Our target is thymidylate synthase from Aurantiacibacter, or possibly one domain of it: MTSVNIETKSKITKTDDCVETVVDEELVLMNIVSGVFYSLKDTGRRAWELLEGEQTFGALVDAMCSEYDVAEQTCRTELAKLIGDLEERSLVQVG

Our starting binder is an antibody Fv: VH: QVQLQESGAELVRPGASVKLSCKASGYTFTGTLFNWVKQRPGQGLEWIGNIRASNGKTNYNQKFKDKATLTVDKSSNTAYIQLSSPTSEDSAVYYCTRIRRGKSYWGQGTTLTVSA VL: DIQLTQSPALMSASPGEKVTMTCSASSSVLFVYWYQQKPRSSPKPWIYLNSKLASGVPARFSGSGSGTSYSLTISSMEAEDAATYYCQQNIGGSYTFGGGTKLELK

Here is the predicted structure of the unmutated complex.
């Protein structure tokens, strides 16, 4: 198994494959090419919202840590996992 | 605002290689999946293939895999289609298209005429 | 490969008539797109994700369907609606276009 390696300066961008809709307060992402779904709520949904335009992983971490008053290492670990899940589903690209 | 700006009309002799371009503007280029579509005069729409800007990975309609080569240049935000050994059957309008957040976007089309 | 069959290939309608055209897939697809094309013009996105109208599309248009059966409906024909309409799907990364329905003003 290969772990996700996301550097602070890596750019995170949303792919063309993704469509968004809201169902019962959850943000549902779908890869319209594969038909795969991914649901986001609470902090995951907020992280996705912050990815408008070009964002570096470090900028995303800084914004989320500031907004949620969470230890930086915990924030990095959780966001790296989220971004890895999204990349695996071709909902984001990591550059 | 996503715009796809295609290169201008081309008139080529049979056999002369030709390369058409499609420049994306607006949001981040690297997330783009560029698609190319052919339409001969009075005919329907034919999908040629696509290319993902981030990694250059291609997927071709089998009909076109020996005719078309798709490439992308990240630094200029531009996708390309190269047509090998053009014949009169390649005379058509070529569109680049993309789907972003469920919406479809089309370039203005490039007319290719292959003379006799 | 998934084939899309549009029916009818050619139809006419008078102003005010309800128009319905269909797009049938050889196997189940997720989303169908519709395009309007007039002579010497590029295709215009018309309906996306089965039922959502593209910007500027009049409310008399609607799209519906799921699985293998999809339709485009015009509740009341207008002269400007005369055009060729194409359906398209993209499941699995490959686009398929229907052969088109040419809609003429009667």
């Amino acid at each position: 198994m290969t772990s996700v390696n996301i550097e602070t300066k890596s750019k995170i961008t949303k792919t063309d494959d993704c469509v968004e809709t809201v169902v019962d307060e959850e943000l549902v992402l779908m890869n319209i090419v594969s038909g795969v779904f991914y649901s986001l709520k609470d902090t995951g949904r907020r992280a996705w919202e912050l990815l408008e335009g070009e964002q570096t992983f470090g900028a995303l971490v800084d914004a989320m840590c500031s907004e949620y008053d969470v230890a930086e290492q915990t924030c990095r670990t959780e966001l790296a996992k989220l971004i890895g899940d999204l990349e695996e589903r071709s909902l984001v690209q990591v550059g | 605002q996503v715009q796809l700006q295609e290169s201008g009309a081309e008139l080529v002799r049979p056999g002369a290689s030709v390369k058409l371009s499609c420049k994306a503007s607006g949001y981040t280029f690297t997330g783009t999946l560029f698609n190319w579509v052919k339409q001969r005069p009075g005919q329907g729409l034919e999908w040629i293939g696509n290319i993902r800007a981030s990694n250059g990975k291609t997927n071709y309609n089998q009909k076109f895999k020996d005719k078309a080569t798709l490439t992308v240049d990240k630094s200029s935000n531009t996708a390309y289609i190269q047509l090998s050994s053009p014949t009169s059957e390649d005379s058509a309008v070529y569109y680049c298209t993309r789907i972003r957040r469920g919406k479809s976007y089309w370039g203005q089309g490039t007319t290719l005429t292959v003379s006799a | 490969d998934i084939q899309l069959t549009q029916s009818p290939a050619l139809m006419s309608a008078s102003p005010g008539e309800k128009v319905t055209m269909t797009c049938s897939a050889s196997s189940s697809v997720l989303f169908v797109y519709w395009y309007q094309q007039k002579p010497r013009s590029s295709p215009k996105p018309w309906i996306y994700l089965n039922s959502k109208l593209a910007s500027g599309v009049p409310a008399r248009f609607s799209g519906s369907g799921s699985g293998t059966s999809y339709s485009l409906t015009i509740s009341s024909m207008e002269a400007e609606d005369a055009a060729t309409y194409y359906c398209q799907q993209n499941i699995g990364g490959s686009y398929t276009f229907g052969g088109g329905t040419k809609l003429e003003l009667k």

The site takes in a stretch from Lys11 to Val19, a second from Met30 to Gly35, and Gly53, Glu54 and Gln93, a mixture of strands and loops. Numbering is sequential along each chain, with no antibody scheme. Binder residues carry VH or VL, and unlabeled residues belong to the target. All structures here are models, and every effect on binding is an estimate untested by experiment.

## Round 1: VH 28 and 30

We begin in CDR-H1 with VH threonine 28 to alanine and VH threonine 30 to leucine. Their predicted effect on binding is favorable, and this becomes the working design. The starting antibody has no reliable docked position. Now VH Leu30 rests against Glu54, while VH Ala28 grazes Thr13 and Glu54. Leucine may supply useful nonpolar surface, but this round cannot separate the two mutations.

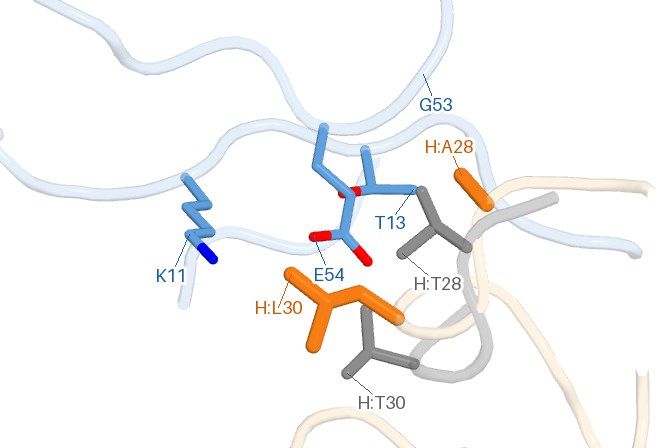
VH threonine 28 to alanine and threonine 30 to leucine near Lys11, Thr13, Gly53 and Glu54, with old side chains gray, new ones orange and target residues blue. Dashes in these pictures mark polar contacts in a single prediction; the text follows the consensus of the predictions, so the two can differ.

## Round 2: VH 102

VH glycine 102 to valine, in CDR-H3, brings a large loss in predicted affinity, so glycine stays. It lies just within reach of Val19 and Ile32, and with valine the model finds no convincing placement. A branched side chain may not fit, or the loop may need glycine's backbone freedom.

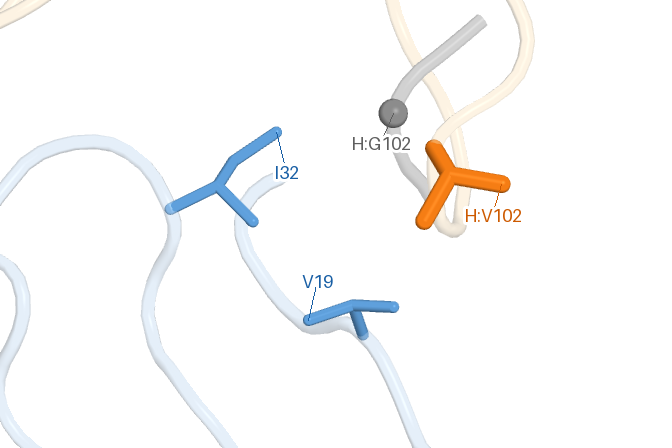
VH glycine 102 to valine, with Val19 and Ile32.

## Round 3: VH 33 and VL 31

Grafting VH leucine 33 to tyrosine and VL phenylalanine 31 to threonine onto the working design greatly loosens its predicted grip. We keep neither. VH Leu33 hydrogen-bonds through its backbone to Asp16, and VL Phe31, in CDR-L1, lies against Met30 and Ile32. The variant has no dependable pose. Stripping a ring from that hydrophobic patch could be costly, but so could the bulkier tyrosine.

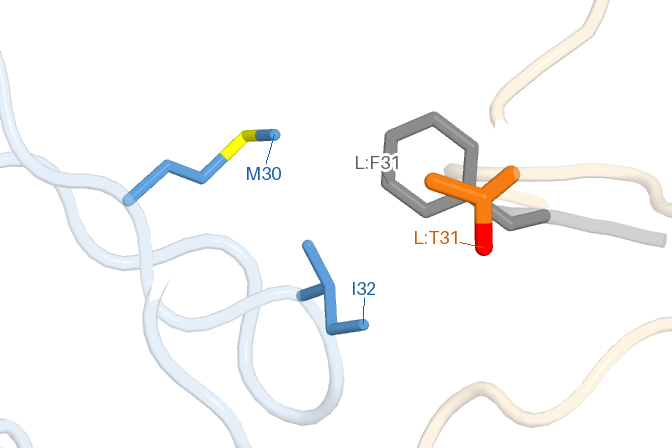
VL phenylalanine 31 to threonine, with Met30 and Ile32.

## Round 4: VH 31

The modeled effect of VH glycine 31 to phenylalanine is detrimental, and we set it aside. This CDR-H1 glycine makes a backbone-to-backbone hydrogen bond with Asp16. With phenylalanine, the docking becomes uncertain. Such a bond needs a close approach, which a large ring probably hinders.

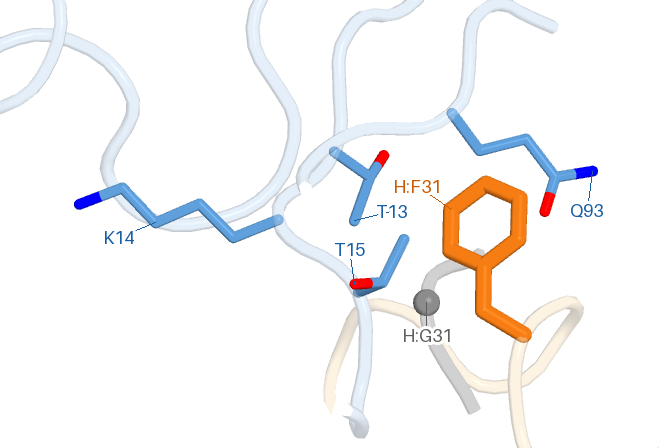
VH glycine 31 to phenylalanine, with Thr13, Lys14, Thr15 and Gln93.

## Round 5: VL 90

VL asparagine 90 to isoleucine gives a predicted affinity gain and joins the working design. In CDR-L3, the asparagine only skims Ile32 and Val33, whereas isoleucine packs against Ile32. The likely benefit is that a hydrocarbon side chain replaces a polar amide beside a hydrophobic surface.

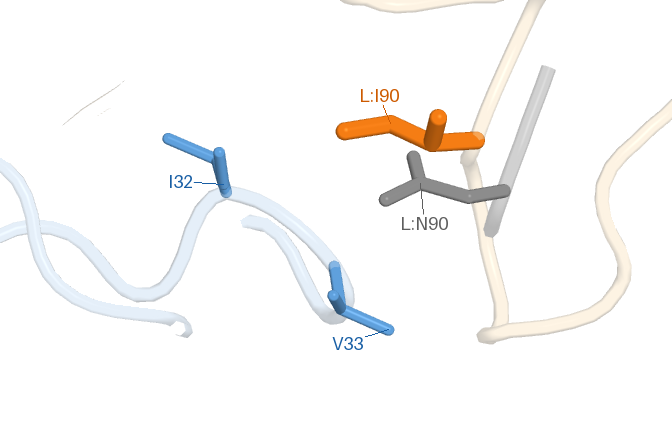
VL asparagine 90 to isoleucine, with Ile32 and Val33.

## Round 6: VH 101

Introducing VH arginine 101 to glycine leaves the predicted grip about the same, so arginine stays. This CDR-H3 arginine forms a salt bridge with Glu52 but sits near the like charge of Lys14. Glycine gives up both and brushes Asp16, Cys18 and Val19. Meanwhile, hydrogen bonds appear from the VH Leu30 backbone to Glu54 and from VH Arg100 to the Lys14 backbone. The gains and losses seem to cancel.

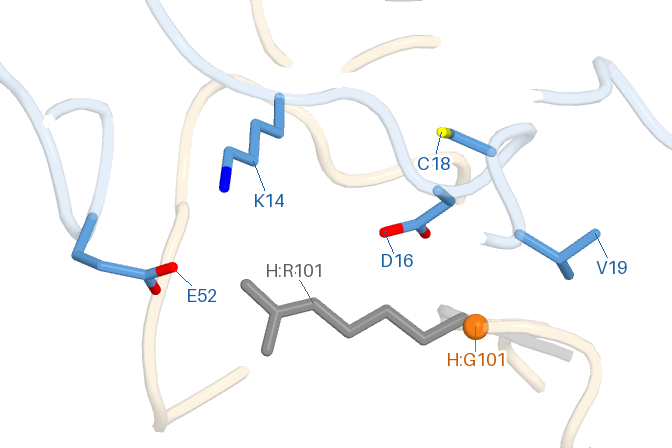
VH arginine 101 to glycine, with Lys14, Asp16, Cys18, Val19 and Glu52.

## Round 7: VH 28 and 52

Together, VH alanine 28 to lysine and VH arginine 52 to tyrosine have an unfavorable computed effect, and both are dropped. The lysine reaches Gly53, where alanine only grazed Glu54. In CDR-H2, however, the arginine's salt bridge with Asp17 becomes a neutral hydrogen bond from tyrosine. Losing the charge pair is a plausible cause, though the lysine may contribute.

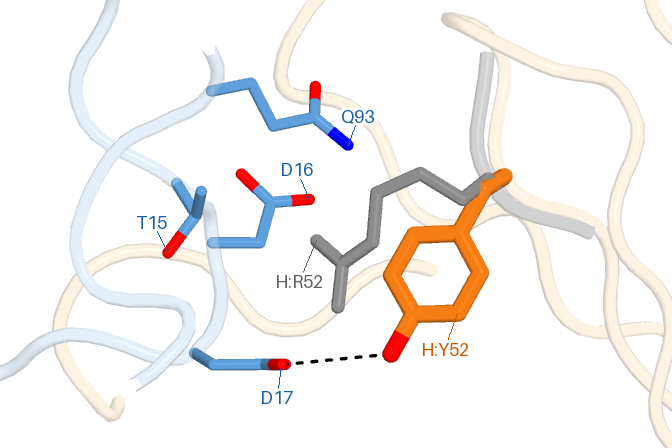
VH arginine 52 to tyrosine, with Thr15, Asp16, Asp17 and Gln93.

## Round 8: VH 32

VH threonine 32 to alanine raises predicted affinity, and we carry it forward. Both residues make only marginal contact with Asp16, so the direct contacts explain little. Nearby, VH Tyr27 now packs against Gly53, suggesting that the smaller side chain lets CDR-H1 settle differently.

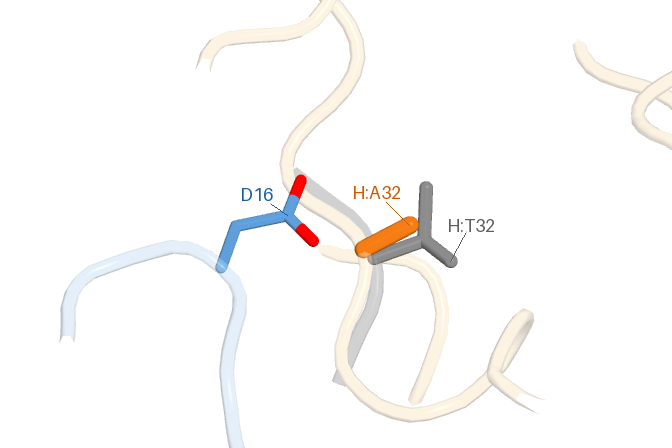
VH threonine 32 to alanine, with Asp16.

## Round 9: VL 31

Putting VL phenylalanine 31 to tyrosine into the working design leaves its modeled hold essentially unchanged, and phenylalanine remains. Either ring covers Met30 and Ile32. The ring apparently does the work, with little added by the hydroxyl.

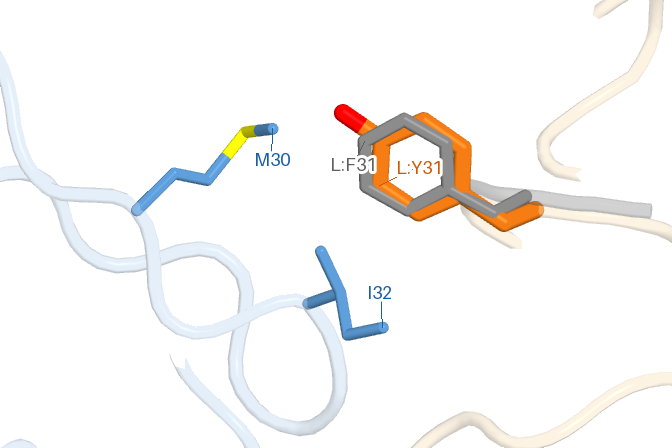
VL phenylalanine 31 to tyrosine, with Met30 and Ile32.

## Round 10: VH 31 and 101

The predicted effect of VH glycine 31 to phenylalanine with VH arginine 101 to asparagine is strongly detrimental, and neither is retained. In the current model, both original residues bond backbone to backbone with Asp16, and the arginine, still near Lys14, pairs with Glu20. The variant loses all three bonds, along with packing by VH Tyr27 on Gly53 and VH Ser54 on Gln93. Phenylalanine finds Thr13 and Gln93, while asparagine makes only glancing contacts. The new packing seems a poor exchange for the hold on Asp16.

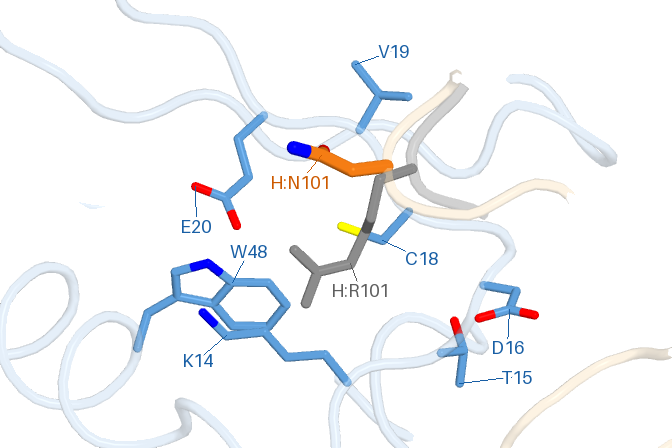
VH arginine 101 to asparagine, with Lys14, Asp16, Cys18, Val19 and Glu20.

## Round 11: VH 101 and VL 95

VH arginine 101 to tyrosine, paired with VL tyrosine 95 to lysine, lowers predicted affinity, so the working design stands. The new tyrosine leans on Lys14 but lacks the Asp16 backbone bond and the Glu20 salt bridge. VL position 95, in CDR-L3, hardly reaches Val33 either way. That points toward the VH mutation, without isolating it.

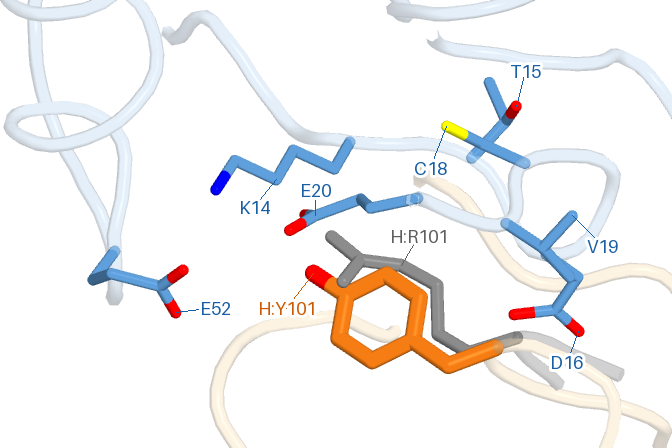
VH arginine 101 to tyrosine, with Lys14, Asp16 and Glu20.

## Round 12: VH 101 and VL 49

Adding VH arginine 101 to valine and VL leucine 49 to isoleucine sharply weakens the predicted grip, and we discard both. Valine packs against Lys14 and Glu20, again without the Asp16 bond or the salt bridge. In CDR-L2, VL position 49 trades Ile32 for Val19, and the whole pose shifts. New contacts form, including VL Leu30 on Met30, but VH Ser54 leaves Gln93 and VH Arg100 stops packing on Asp16. Either mutation could drive this rearrangement.

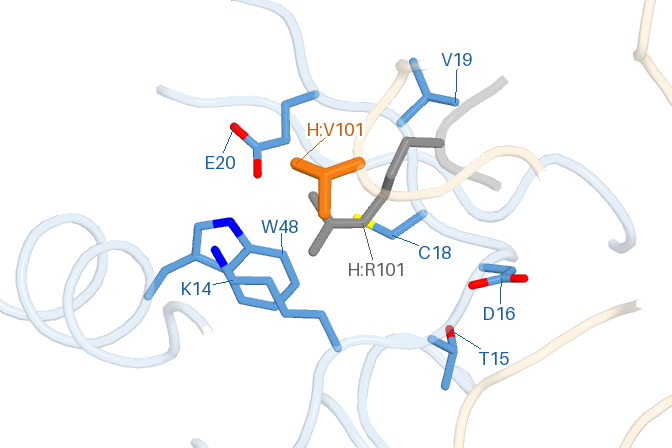
VH arginine 101 to valine, with Lys14, Asp16, Val19 and Glu20.

## Round 13: VH 32

The computed effect of VH alanine 32 to serine is unfavorable, so alanine stays. Both only graze Asp16, and the contacts offer no explanation. Since alanine outperforms both serine and threonine, this spot may dislike a hydroxyl.

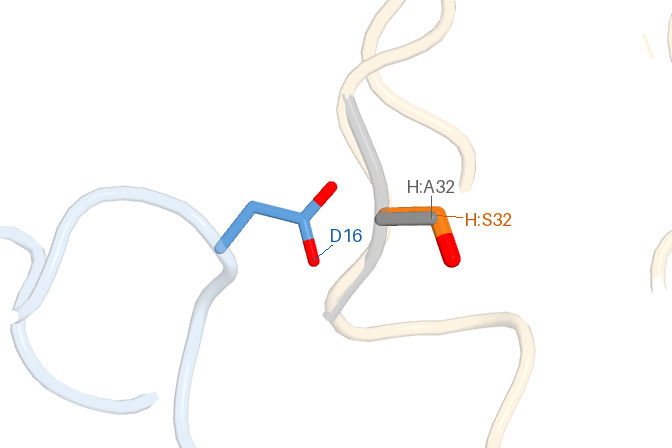
VH alanine 32 to serine, with Asp16.

## Round 14: VH 27 and 28

VH tyrosine 27 to isoleucine with VH alanine 28 to threonine comes out near parity in predicted affinity and is not adopted. Isoleucine takes over the packing on Gly53, and the faint contact at VH position 28 moves from Thr13 to Glu54. This edge of CDR-H1 looks fairly tolerant.

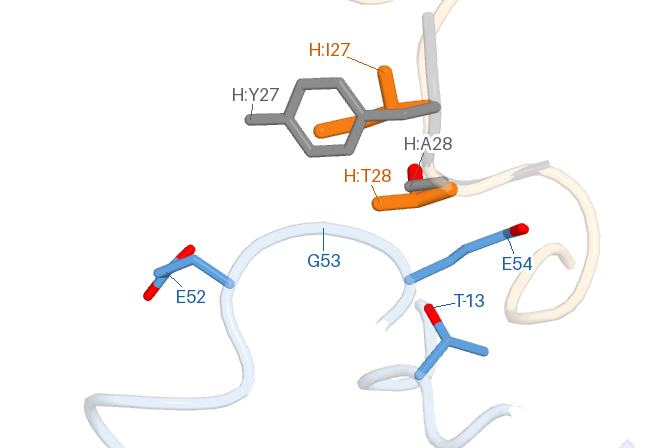
VH tyrosine 27 to isoleucine and alanine 28 to threonine, with Thr13, Glu52, Gly53 and Glu54.

## Round 15: VH 54 and 101

Grafting on VH serine 54 to glycine and VH arginine 101 to glycine greatly tightens the predicted grip, giving a new working design. In CDR-H2, VH position 54 gives up its hydrogen bond and packing with Gln93. VH Gly101 loses the Glu20 salt bridge but escapes the charge of Lys14 and keeps the Asp16 backbone bond. VH Leu30 gains packing on Lys11 and Glu54, and VH Arg52 on Thr15.

Perhaps removing two side chains lets the loops seat more closely. But VH Gly101 alone was neutral in an earlier background, so neither mutation can take sole credit.

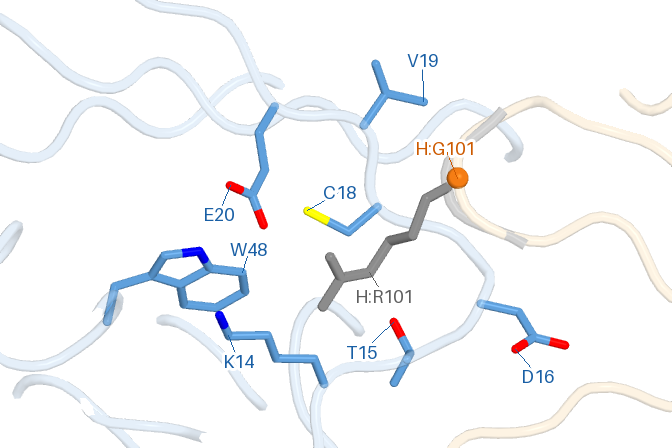
VH arginine 101 to glycine, with Lys14, Thr15, Asp16 and Glu20.

## Round 16: VH 30

The predicted effect of VH leucine 30 to threonine is detrimental, and we keep leucine. It spans Lys11, Thr13 and Glu54. Threonine touches Thr13 and Gln93 and makes hydrogen bonds to Glu54, but loses Lys11, while VL Ile91 comes away from Ser34. This mutation stands alone, so it supports leucine's value, probably because broad packing is worth more here than added hydrogen bonds.

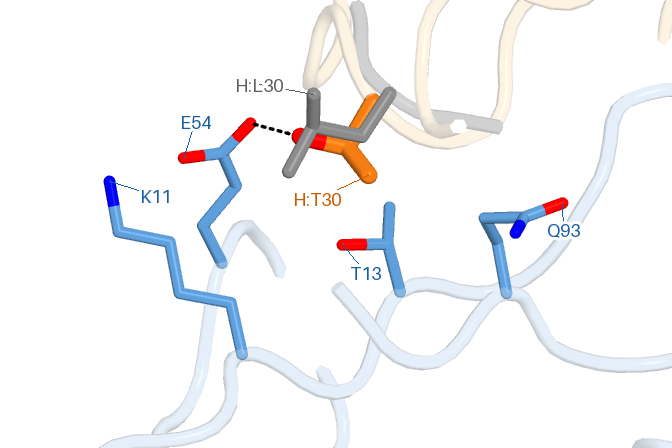
VH leucine 30 to threonine, with Lys11, Thr13, Glu54 and Gln93.

## Round 17: VL 31 and 95

VL phenylalanine 31 to tryptophan with VL tyrosine 95 to glutamate leaves predicted affinity about level, and we adopt neither. Tryptophan still covers Met30 and Ile32, while glutamate has no lasting contact with the target. VL Leu49 loses its packing on Ile32, and VL Ile91 on Ser34. The larger ring seems tolerated, although opposing effects could be hidden.

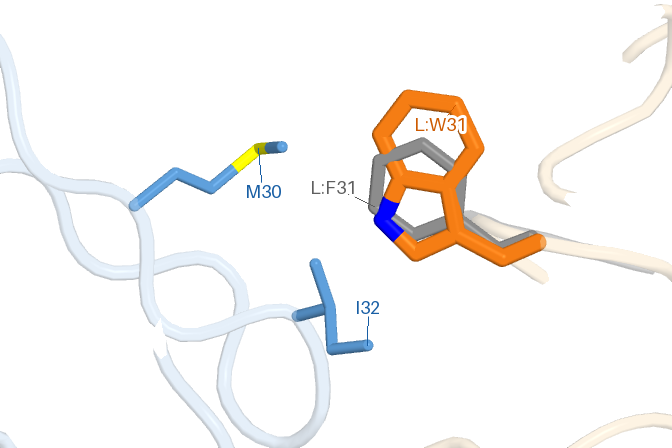
VL phenylalanine 31 to tryptophan, with Met30 and Ile32.

## What the target asks for

The best design overall comes from round 15: VH: QVQLQESGAELVRPGASVKLSCKASGYAFLGALFNWVKQRPGQGLEWIGNIRAGNGKTNYNQKFKDKATLTVDKSSNTAYIQLSSPTSEDSAVYYCTRIRGGKSYWGQGTTLTVSA VL: DIQLTQSPALMSASPGEKVTMTCSASSSVLFVYWYQQKPRSSPKPWIYLNSKLASGVPARFSGSGSGTSYSLTISSMEAEDAATYYCQQIIGGSYTFGGGTKLELK

It carries VH Ala28, Leu30, Ala32, Gly54 and Gly101, plus VL Ile90. Its predicted binding is far better than at the start, and its interface is modeled with confidence.

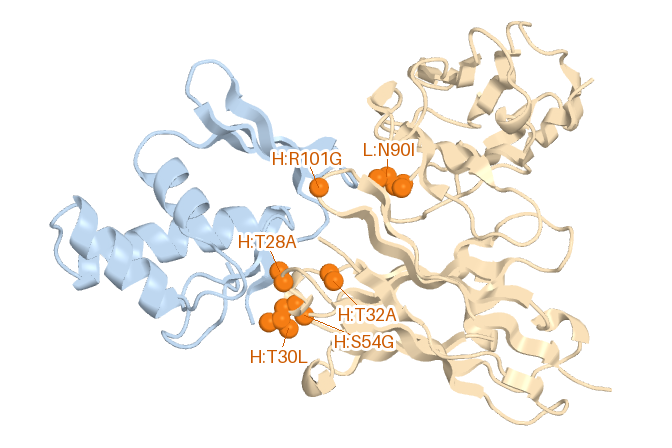
The final complex, with the target pale blue, the binder pale orange and side chains that differ from the start as orange spheres.

The predictions favor an interface centered on Asp16, held by the backbones of VH Gly31, Leu33 and Gly101 and by salt bridges from VH Arg98 and Arg100. VH Arg52 supplies a positive partner for Asp17, VH Leu30 a nonpolar side chain across Lys11, Thr13 and Glu54, and VH Asn55 packing on Gln93. Around these, the models favor small residues: glycine at VH 31 and 102, alanine at VH 32, and glycines together at VH 54 and 101.

On the light chain, they favor hydrophobic cover for Met30 and Ile32, with an aromatic ring at VL 31 and aliphatic side chains at VL 49 and 90. VL Ile91 against Ser34 and the backbone bond from VL Gly92 to Val33 complete that side.

They disfavor bulk at VH 31 and 102, a hydroxyl at VH 30 or 32, and mutations that trade the backbone bonds to Asp16 for side-chain packing.